Researcher: The target is the catalytic subunit of a bacterial molybdopterin synthase: MNNFQIHTKALDERALYSEFCGICKELNYGAFLSFSGIIRAEGDISGLSFDIYEPLLKKWFNAWCEKTKDLNVKLFFAHTKGDVLVGECSYFAGIASSHRKNGLSIFAEFVEDFKQNAPIWKYDLINNERIYAKDRSFKLPNAGILGISNRNCK

The starting design is a 65-residue minibinder: MAVYRARDKDGKEYTVLGPDGFGDPDEIVLAVDPKDDRAVYIRRDPDDPDSYIVERVIPAEELSQ

Modelled complex:
């Protein structure tokens, strides 16, 4: 099972849920929690487009897996590289955990850390053009450091 | 993604990957140095619209903490 996936089309979140939640039976885990990022209609956009620097994103995900390795959890991550239309899914985060408490205790931080620190550039899709969406992308905070001391919510 | 050549305050050059269409002088964006997979924050030089400035380089070891 590949718990880190980059797709070139909108995510099939039901298929991802089924694939990832299935690990609970193998691990004898009692909880699975997921978060799906759905593209909202805003202004005149038809969707968003995403560029991803995959080596750094994989490094970020591996660091999370290492940080949580002794907490009886397994993390899952999927994201689209390319175009995703309004109403479609671009981002899937999942956590399988032995019990609800250890899964719930860290999941929000995992999702928020992604939104602050992932090397993903977002573009509005308008009139068949990609326009850099600086308001939807991570801005340089006071320290200018990728997520280590500045974990701002987006 | 687009390729940018940027200089830090000491004149050191970086070749980095960043977003398409980035260009306002006040806009600081995340870019990545593909030589060592480091995050590098860049902006357009307010005095030269064809040049870019490195605002900060994030050491690779800080991403593992």
């Amino acid at each position: 099972m590949n718990n880190f996936q980059i797709h070139t089309k909108a995510l099939d979140e039901r298929a991802l849920y089924s694939e990832f939640c299935g690990i609970c039976k193998e691990l004898n885990y009692g909880a699975f929690l997921s978060f799906s990022g759905i593209i909202r209609a805003e202004g005149d956009i038809s969707g968003l487009s995403f560029d991803i620097y995959e080596p750094l994103l994989k490094k970020w995900f591996n660091a999370w897996c290492e940080k949580t390795k002794d907490l009886n959890v397994k993390l899952f991550f999927a994201h689209t590289k390319g175009d995703v239309l309004v109403g479609e899914c671009s981002y899937f985060a999942g956590i399988a955990s032995s019990h609800r408490k250890n899964g719930l205790s860290i999941f929000a931080e995992f999702v928020e850390d992604f939104k602050q620190n992932a090397p993903i550039w977002k573009y509005d899709l308008i009139n068949n053009e990609r326009i850099y969406a600086k308001d939807r992308s991570f801005k340089l905070p006071n320290a200018g450091i990728l997520g280590i001391s500045n974990r701002n919510c987006k | 993604m687009a390729v940018y050549r940027a200089r830090d305050k000491d004149g050191k050059e970086y070749t980095v990957l960043g977003p398409d269409g980035f260009g306002d002088p006040d806009e600081i964006v995340l870019a990545v140095d593909p030589k060592d997979d480091r995050a590098v924050y860049i902006r357009r030089d307010p005095d030269d619209p064809d040049s870019y400035i490195v605002e900060r380089v994030i050491p690779a070891e800080e991403l593992s903490q």

What does the site look like?

Modeller: The binder's L17, L30 and V32 cover a largely hydrophobic patch formed by the target's Y53, L56, P119 and W121. Nearby, the target's D51, Y123 and R130 offer polar contacts. Every structure and effect on binding described here comes from computation, not experiment.

Researcher: The first round is D20E. The binder's D20 rests on target Y123 with a backbone hydrogen bond, forms a salt bridge with R130 and lies near the like-charged D51. Does the edit weaken or strengthen the association?

Modeller: Neither, by prediction, so the starting design remains the current lead. Glutamate keeps all those interactions, suggesting that this loop has room for a longer acid.

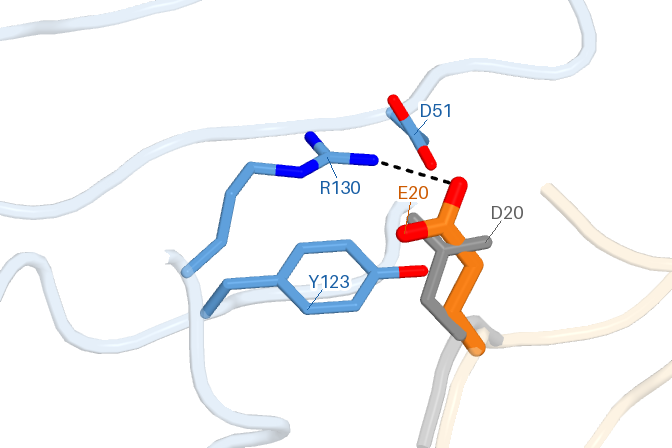
D20E beside target D51, Y123 and R130, with the old side chain gray, the new one orange and target residues blue. Dashes in these pictures mark polar contacts in a single prediction; a bond that most other predictions lack is treated as absent in the text.

Researcher: The binder's loop residue D36 grazes target K59. Is D36Q likely to harm binding?

Modeller: No, it is likely neutral, and it is not kept. Glutamine also only grazes K59. The binder shifts, its D37 gaining contact with target K59 while its L63 leaves target L146, changes that may cancel.

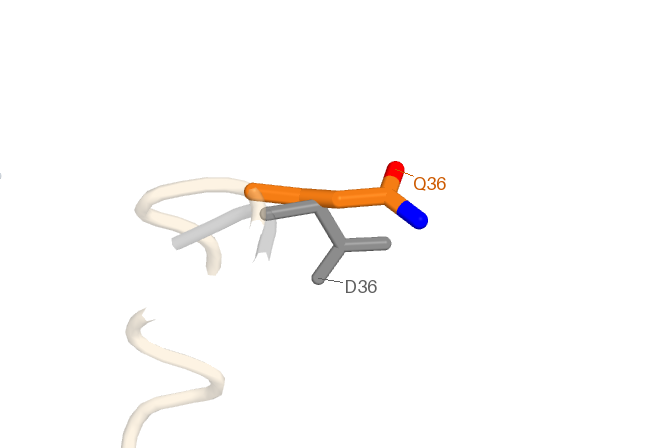
D36Q, with no target residue close enough to draw.

Researcher: On the binder's second and third strands, L17 touches target Y53, and V32 touches target Y53, L56 and W121. Would L17M with V32Q raise or lower binding?

Modeller: Lower it sharply, most likely. No reliable bound arrangement emerges, so the new contacts are unknown. Burying a polar amide in the hydrophobic patch could be costly, but the methionine may contribute too.

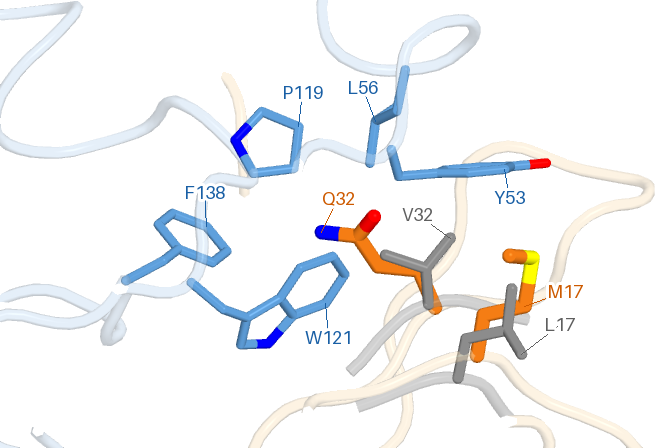
V32Q and L17M with target Y53, L56, P119, W121 and F138.

Researcher: The binder's loop residue I28 leans on target L140. Is the I28V variant worse at binding than the current lead?

Modeller: No, it is predicted to be better, and becomes the current lead. Valine only brushes target K134, and the binder's L63 leaves target L146. The contacts don't explain the gain, though a smaller side chain may allow the accompanying shift in position.

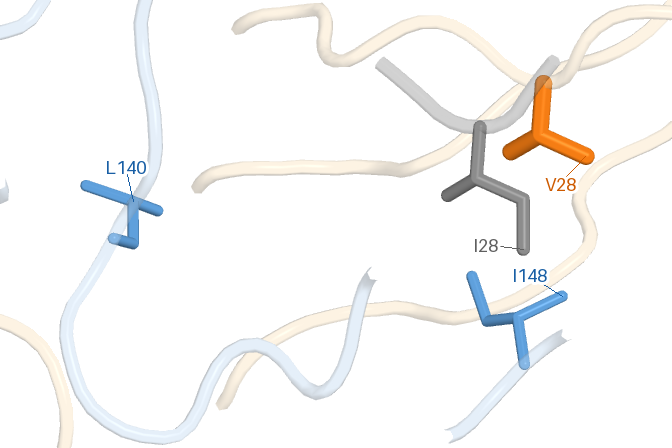
I28V with target L140 and I148.

Researcher: I'm thinking about D36L, where the binder's aspartate now has no consistent target contact. Worth it?

Modeller: Probably not; binding is predicted to fall. The binder moves, and leucine scarcely reaches target K59. Since glutamine is tolerated in the starting design, this loop position may prefer a polar side chain.

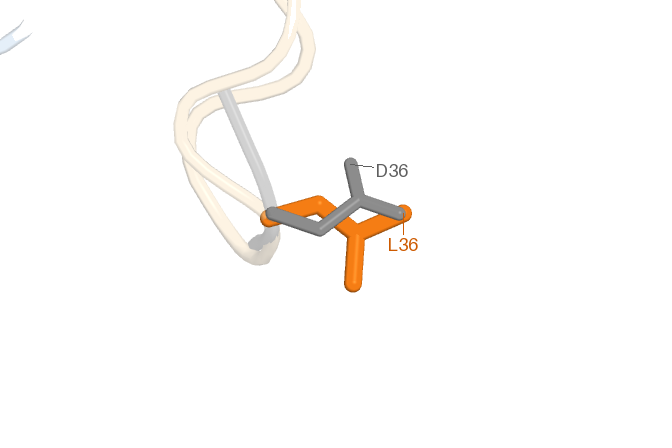
D36L, with no target residue within drawing range.

Researcher: The binder's D37, on strand four, packs against and hydrogen-bonds to target Y53, and pairs with target K59's charge. Its terminal Q65 has no stable partner. Does D37E with Q65I weaken or strengthen the association?

Modeller: Weakens it, in the prediction. Isoleucine reaches the target helix at A63, W64 and K67, but glutamate only skims target Y53, P55, L56 and K59. Losing aspartate's polar bonds may outweigh the new packing.

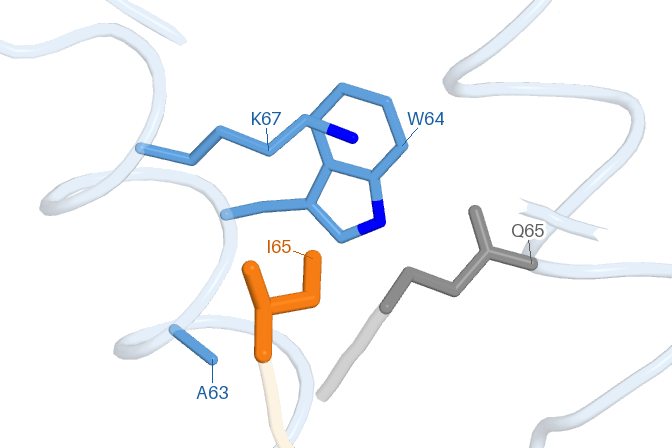
Q65I near target A63, W64 and K67, with the old binder laid onto the new pose.

Researcher: This round pairs D20E with S64A. The binder's D20 still engages target Y123 and R130, while S64, in its tail, holds nothing steadily. Is the pair likely to be harmful?

Modeller: No, likely beneficial, and both edits enter the current lead. E20 keeps the old contacts. The binder's A64 nestles against target A63 and W64 and makes a backbone hydrogen bond to K67, while its L63 gains target K59. As D20E alone looks neutral earlier, the plausible inference is that a small nonpolar residue seats the tail against the helix.

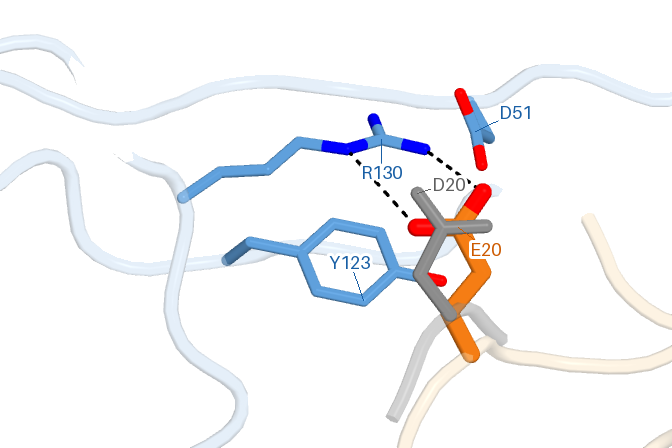
D20E with target D51, Y123 and R130.

Researcher: The binder's loop residue D24 rests on target K134, and its R56, on strand five, brushes target L146. Would D24P with R56L be expected to raise or lower binding?

Modeller: Lower it, most likely. Neither new residue keeps a target contact. The binder's P34 gains target Y53, but its A64 loses target W64 and the bond to K67. That loosened tail may be the cost, and either edit could be responsible.

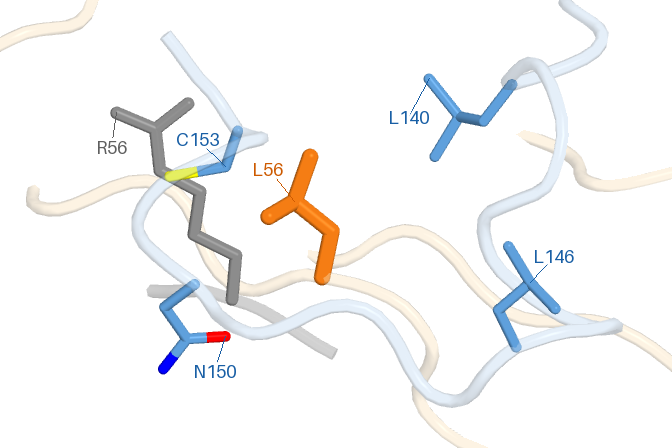
R56L with target L140, L146, N150 and C153.

Researcher: The binder's loop residue K35 has no regular partner, while its A64 holds target A63, W64 and K67. Is K35A with A64S worse than the current lead?

Modeller: Yes, it is predicted to bind worse. A35 stays free of the target, and serine retains only a faint touch on target A63. A hydroxyl may suit that spot poorly, though this round cannot separate the edits.

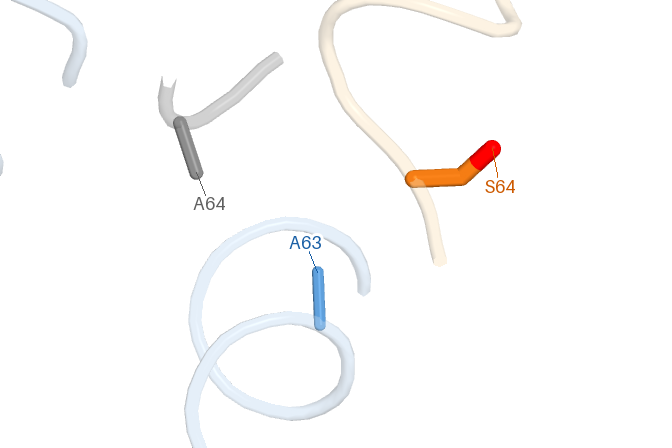
A64S near target A63, with the old binder overlaid on the new pose.

Researcher: What about K35A alone, given that the lysine makes no lasting target contact? Worth it?

Modeller: Probably not; a drop in binding is predicted. Alanine makes no lasting contact either, and the binder's P34 gains target Y53, so the contacts leave the loss unexplained. The previous result therefore cannot be pinned on serine alone.

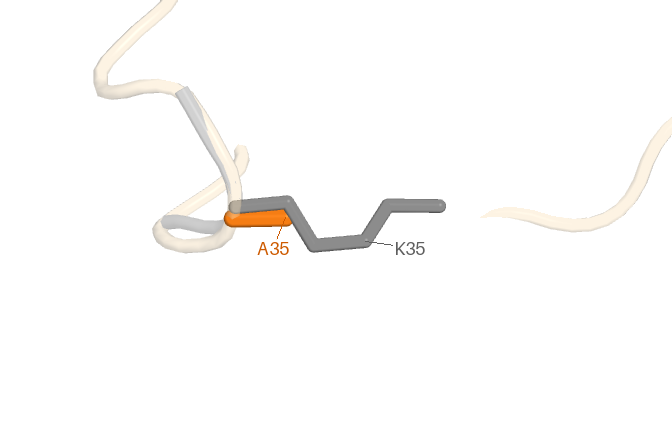
K35A, with no target residue near enough to show.

Researcher: The binder's V28 now sits clear of the target, and its A64 lies against the target helix. Does V28I with A64D weaken or strengthen the association?

Modeller: It is expected to weaken it. Isoleucine finds no steady partner, aspartate merely grazes target K59 and A63, and the binder's L63 loses K59. A charge may fit poorly beside target W64, but undoing the favorable I28V could also matter.

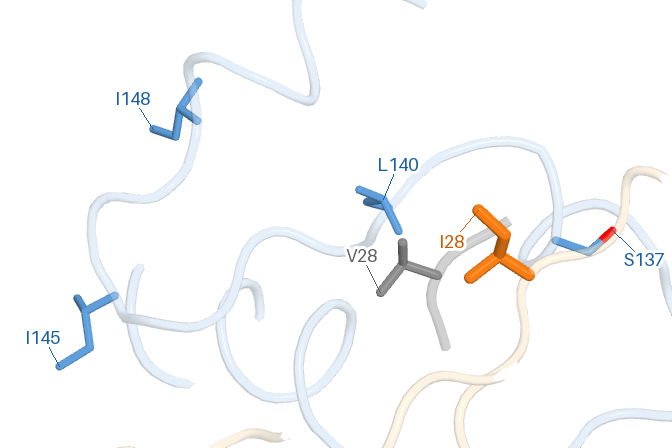
V28I with target S137, L140, I145 and I148.

Researcher: The binder's loop residue E27 touches and hydrogen-bonds to target Y132, and its L63 lies against target L56 and K59. Is E27T with L63R likely to hurt binding?

Modeller: Yes, likely so. Threonine only brushes target K134, arginine disengages, and the binder's A64 loses its hold on the helix. The tail may need leucine's nonpolar surface, although the lost bond to target Y132 is another candidate.

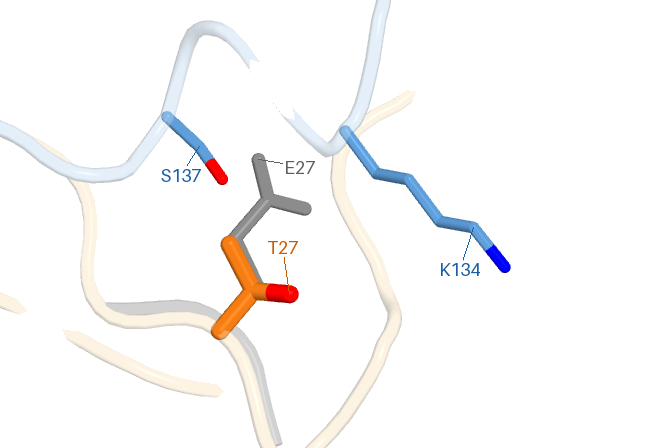
E27T near target K134 and S137, with the old binder superposed on the new pose.

Researcher: With the binder's E27 on target Y132 and its V32 on target Y53, L56 and W121, would E27Y plus V32M raise or lower binding?

Modeller: Lower it, most likely. Tyrosine spreads over target K134, S137, F138 and K139, and methionine adds target P119. But the binder shifts, its L30 losing target P119, its L63 target K59 and its A64 target A63. The bulkier pair seems to gain contacts at the expense of better ones.

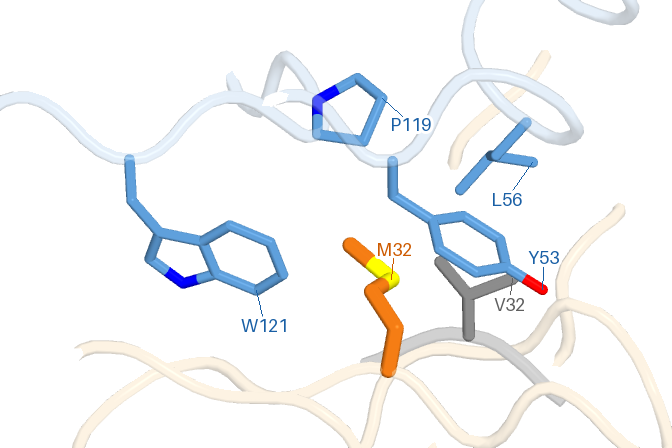
V32M with target Y53, L56, P119 and W121.

Researcher: The binder's E20 holds target Y123 and R130, close to the acidic D51. Is E20L worse at binding than the current lead?

Modeller: No, it is predicted to be equivalent, and E20 stays. Leucine keeps the packing and backbone bond to target Y123. Losing the salt bridge may be offset by removing the repulsion from target D51.

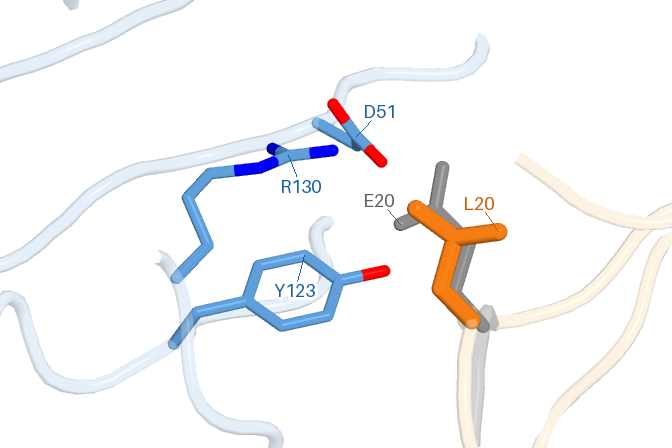
E20L with target D51, Y123 and R130.

Researcher: I'm considering Y41P on the binder's fourth strand, where tyrosine lightly touches target N117, A143, G144 and I145. Worth it?

Modeller: Probably not; binding is expected to fall. Proline meets target L140, but the binder's V32 loses target L56 and W121, and its L63 loses target K59. Proline lacks a backbone NH and may distort the sheet that presents V32.

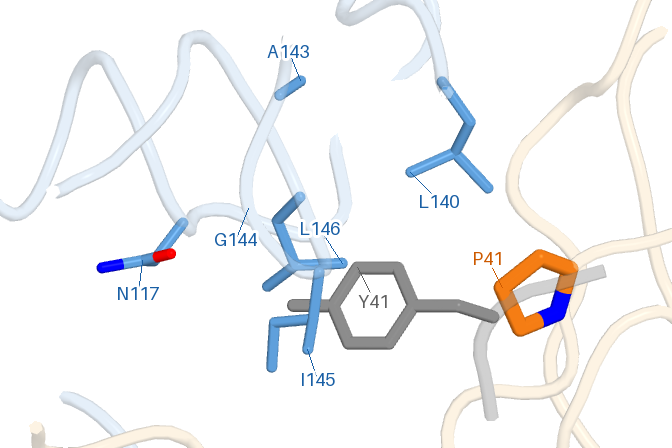
Y41P with target N117, L140 and A143 through L146.

Researcher: On the same strand, the binder's A39 just reaches target L56. Does A39L weaken or strengthen the association?

Modeller: Neither, as modelled, so it is dropped. Leucine packs against target L56 and I145, but the binder's V32 loses target L56 and W121, and its L30 swaps target P119 for F138. It looks like an even trade.

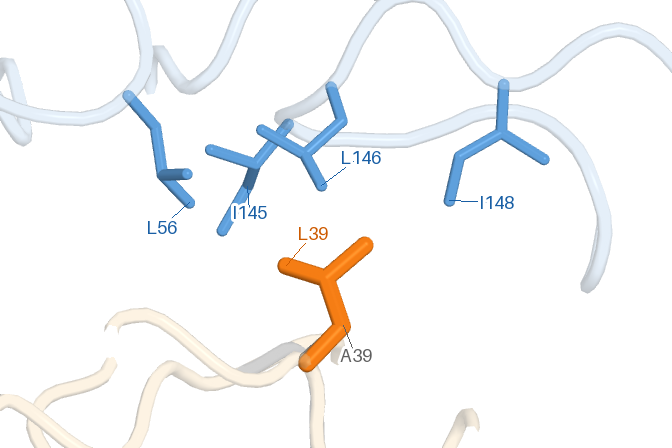
A39L near target L56, I145, L146 and I148, with the old binder laid onto the new pose.

Researcher: The binder's R38, on strand four, grazes target L56, and its E55, on strand five, has no settled contact. Is R38Q with E55V likely to be harmful?

Modeller: No, likely beneficial, and both join the current lead. Glutamine still grazes target L56, and valine stays off the target. The binder's P34 gains target Y53 while its L63 loses target L56. These contacts don't explain the gain, and neither edit can be credited alone.

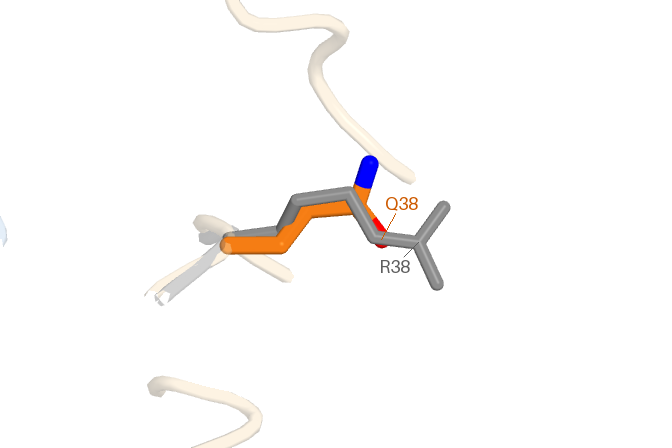
R38Q, with no target residue close enough to appear.

Researcher: The binder's E27 now only skims target Y132 and K134. Its L30, on strand three, covers target P119 and makes a backbone hydrogen bond to W121. Would E27K with L30A raise or lower binding?

Modeller: Lower it greatly, by prediction. Lysine brushes target K134 and F138. Alanine keeps the backbone bond but trades target P119 for L146, and polar contacts rearrange elsewhere. Lost central packing is a plausible cause, as is placing a positive charge near target K134.

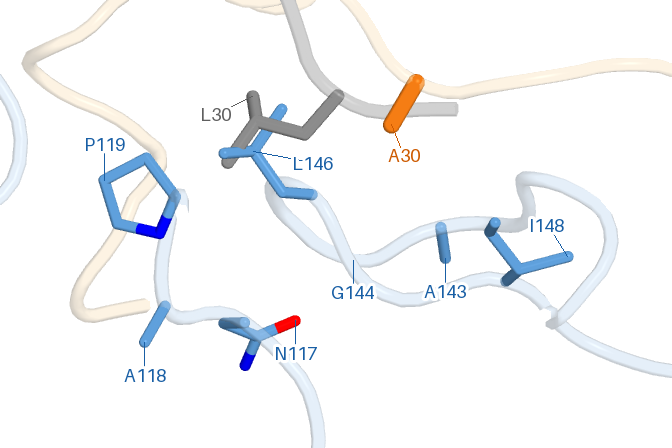
L30A with target residues including N117, A118, P119 and L146.

Researcher: Which design comes out best overall?

Modeller: The one carrying D20E, I28V, R38Q, E55V and S64A, with a confidently modelled interface and far better predicted binding than the start: MAVYRARDKDGKEYTVLGPEGFGDPDEVVLAVDPKDDQAVYIRRDPDDPDSYIVVRVIPAEELAQ

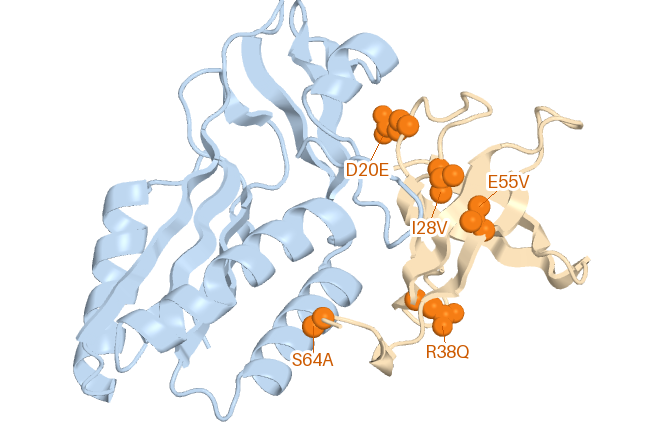
The whole final complex, target pale blue and binder pale orange, with side chains that differ from the start as orange spheres.

Researcher: So what does this target want from a binder?

Modeller: The predictions favor a closely fitted hydrophobic center, with the binder's M1, L17, P19, L30, V32 and P34 covering target Y53, L56, P119 and W121. Beside it, they favor a short acid at binder position 37, bonded to target Y53. Position 20 accepts aspartate, glutamate or leucine, all preserving the backbone bond to target Y123. In the tail, leucine at 63 and alanine at 64 appear to suit the target helix from K59 to K67.

They also favor valine at binder position 28, lysine at 35, a polar residue at 36, and Q38 together with V55, for reasons the contacts leave unclear. They argue against proline at 41 and, on the less certain evidence of paired edits, against a polar or longer residue at 32, a trimmed side chain at 30, or a charge at 63 or 64.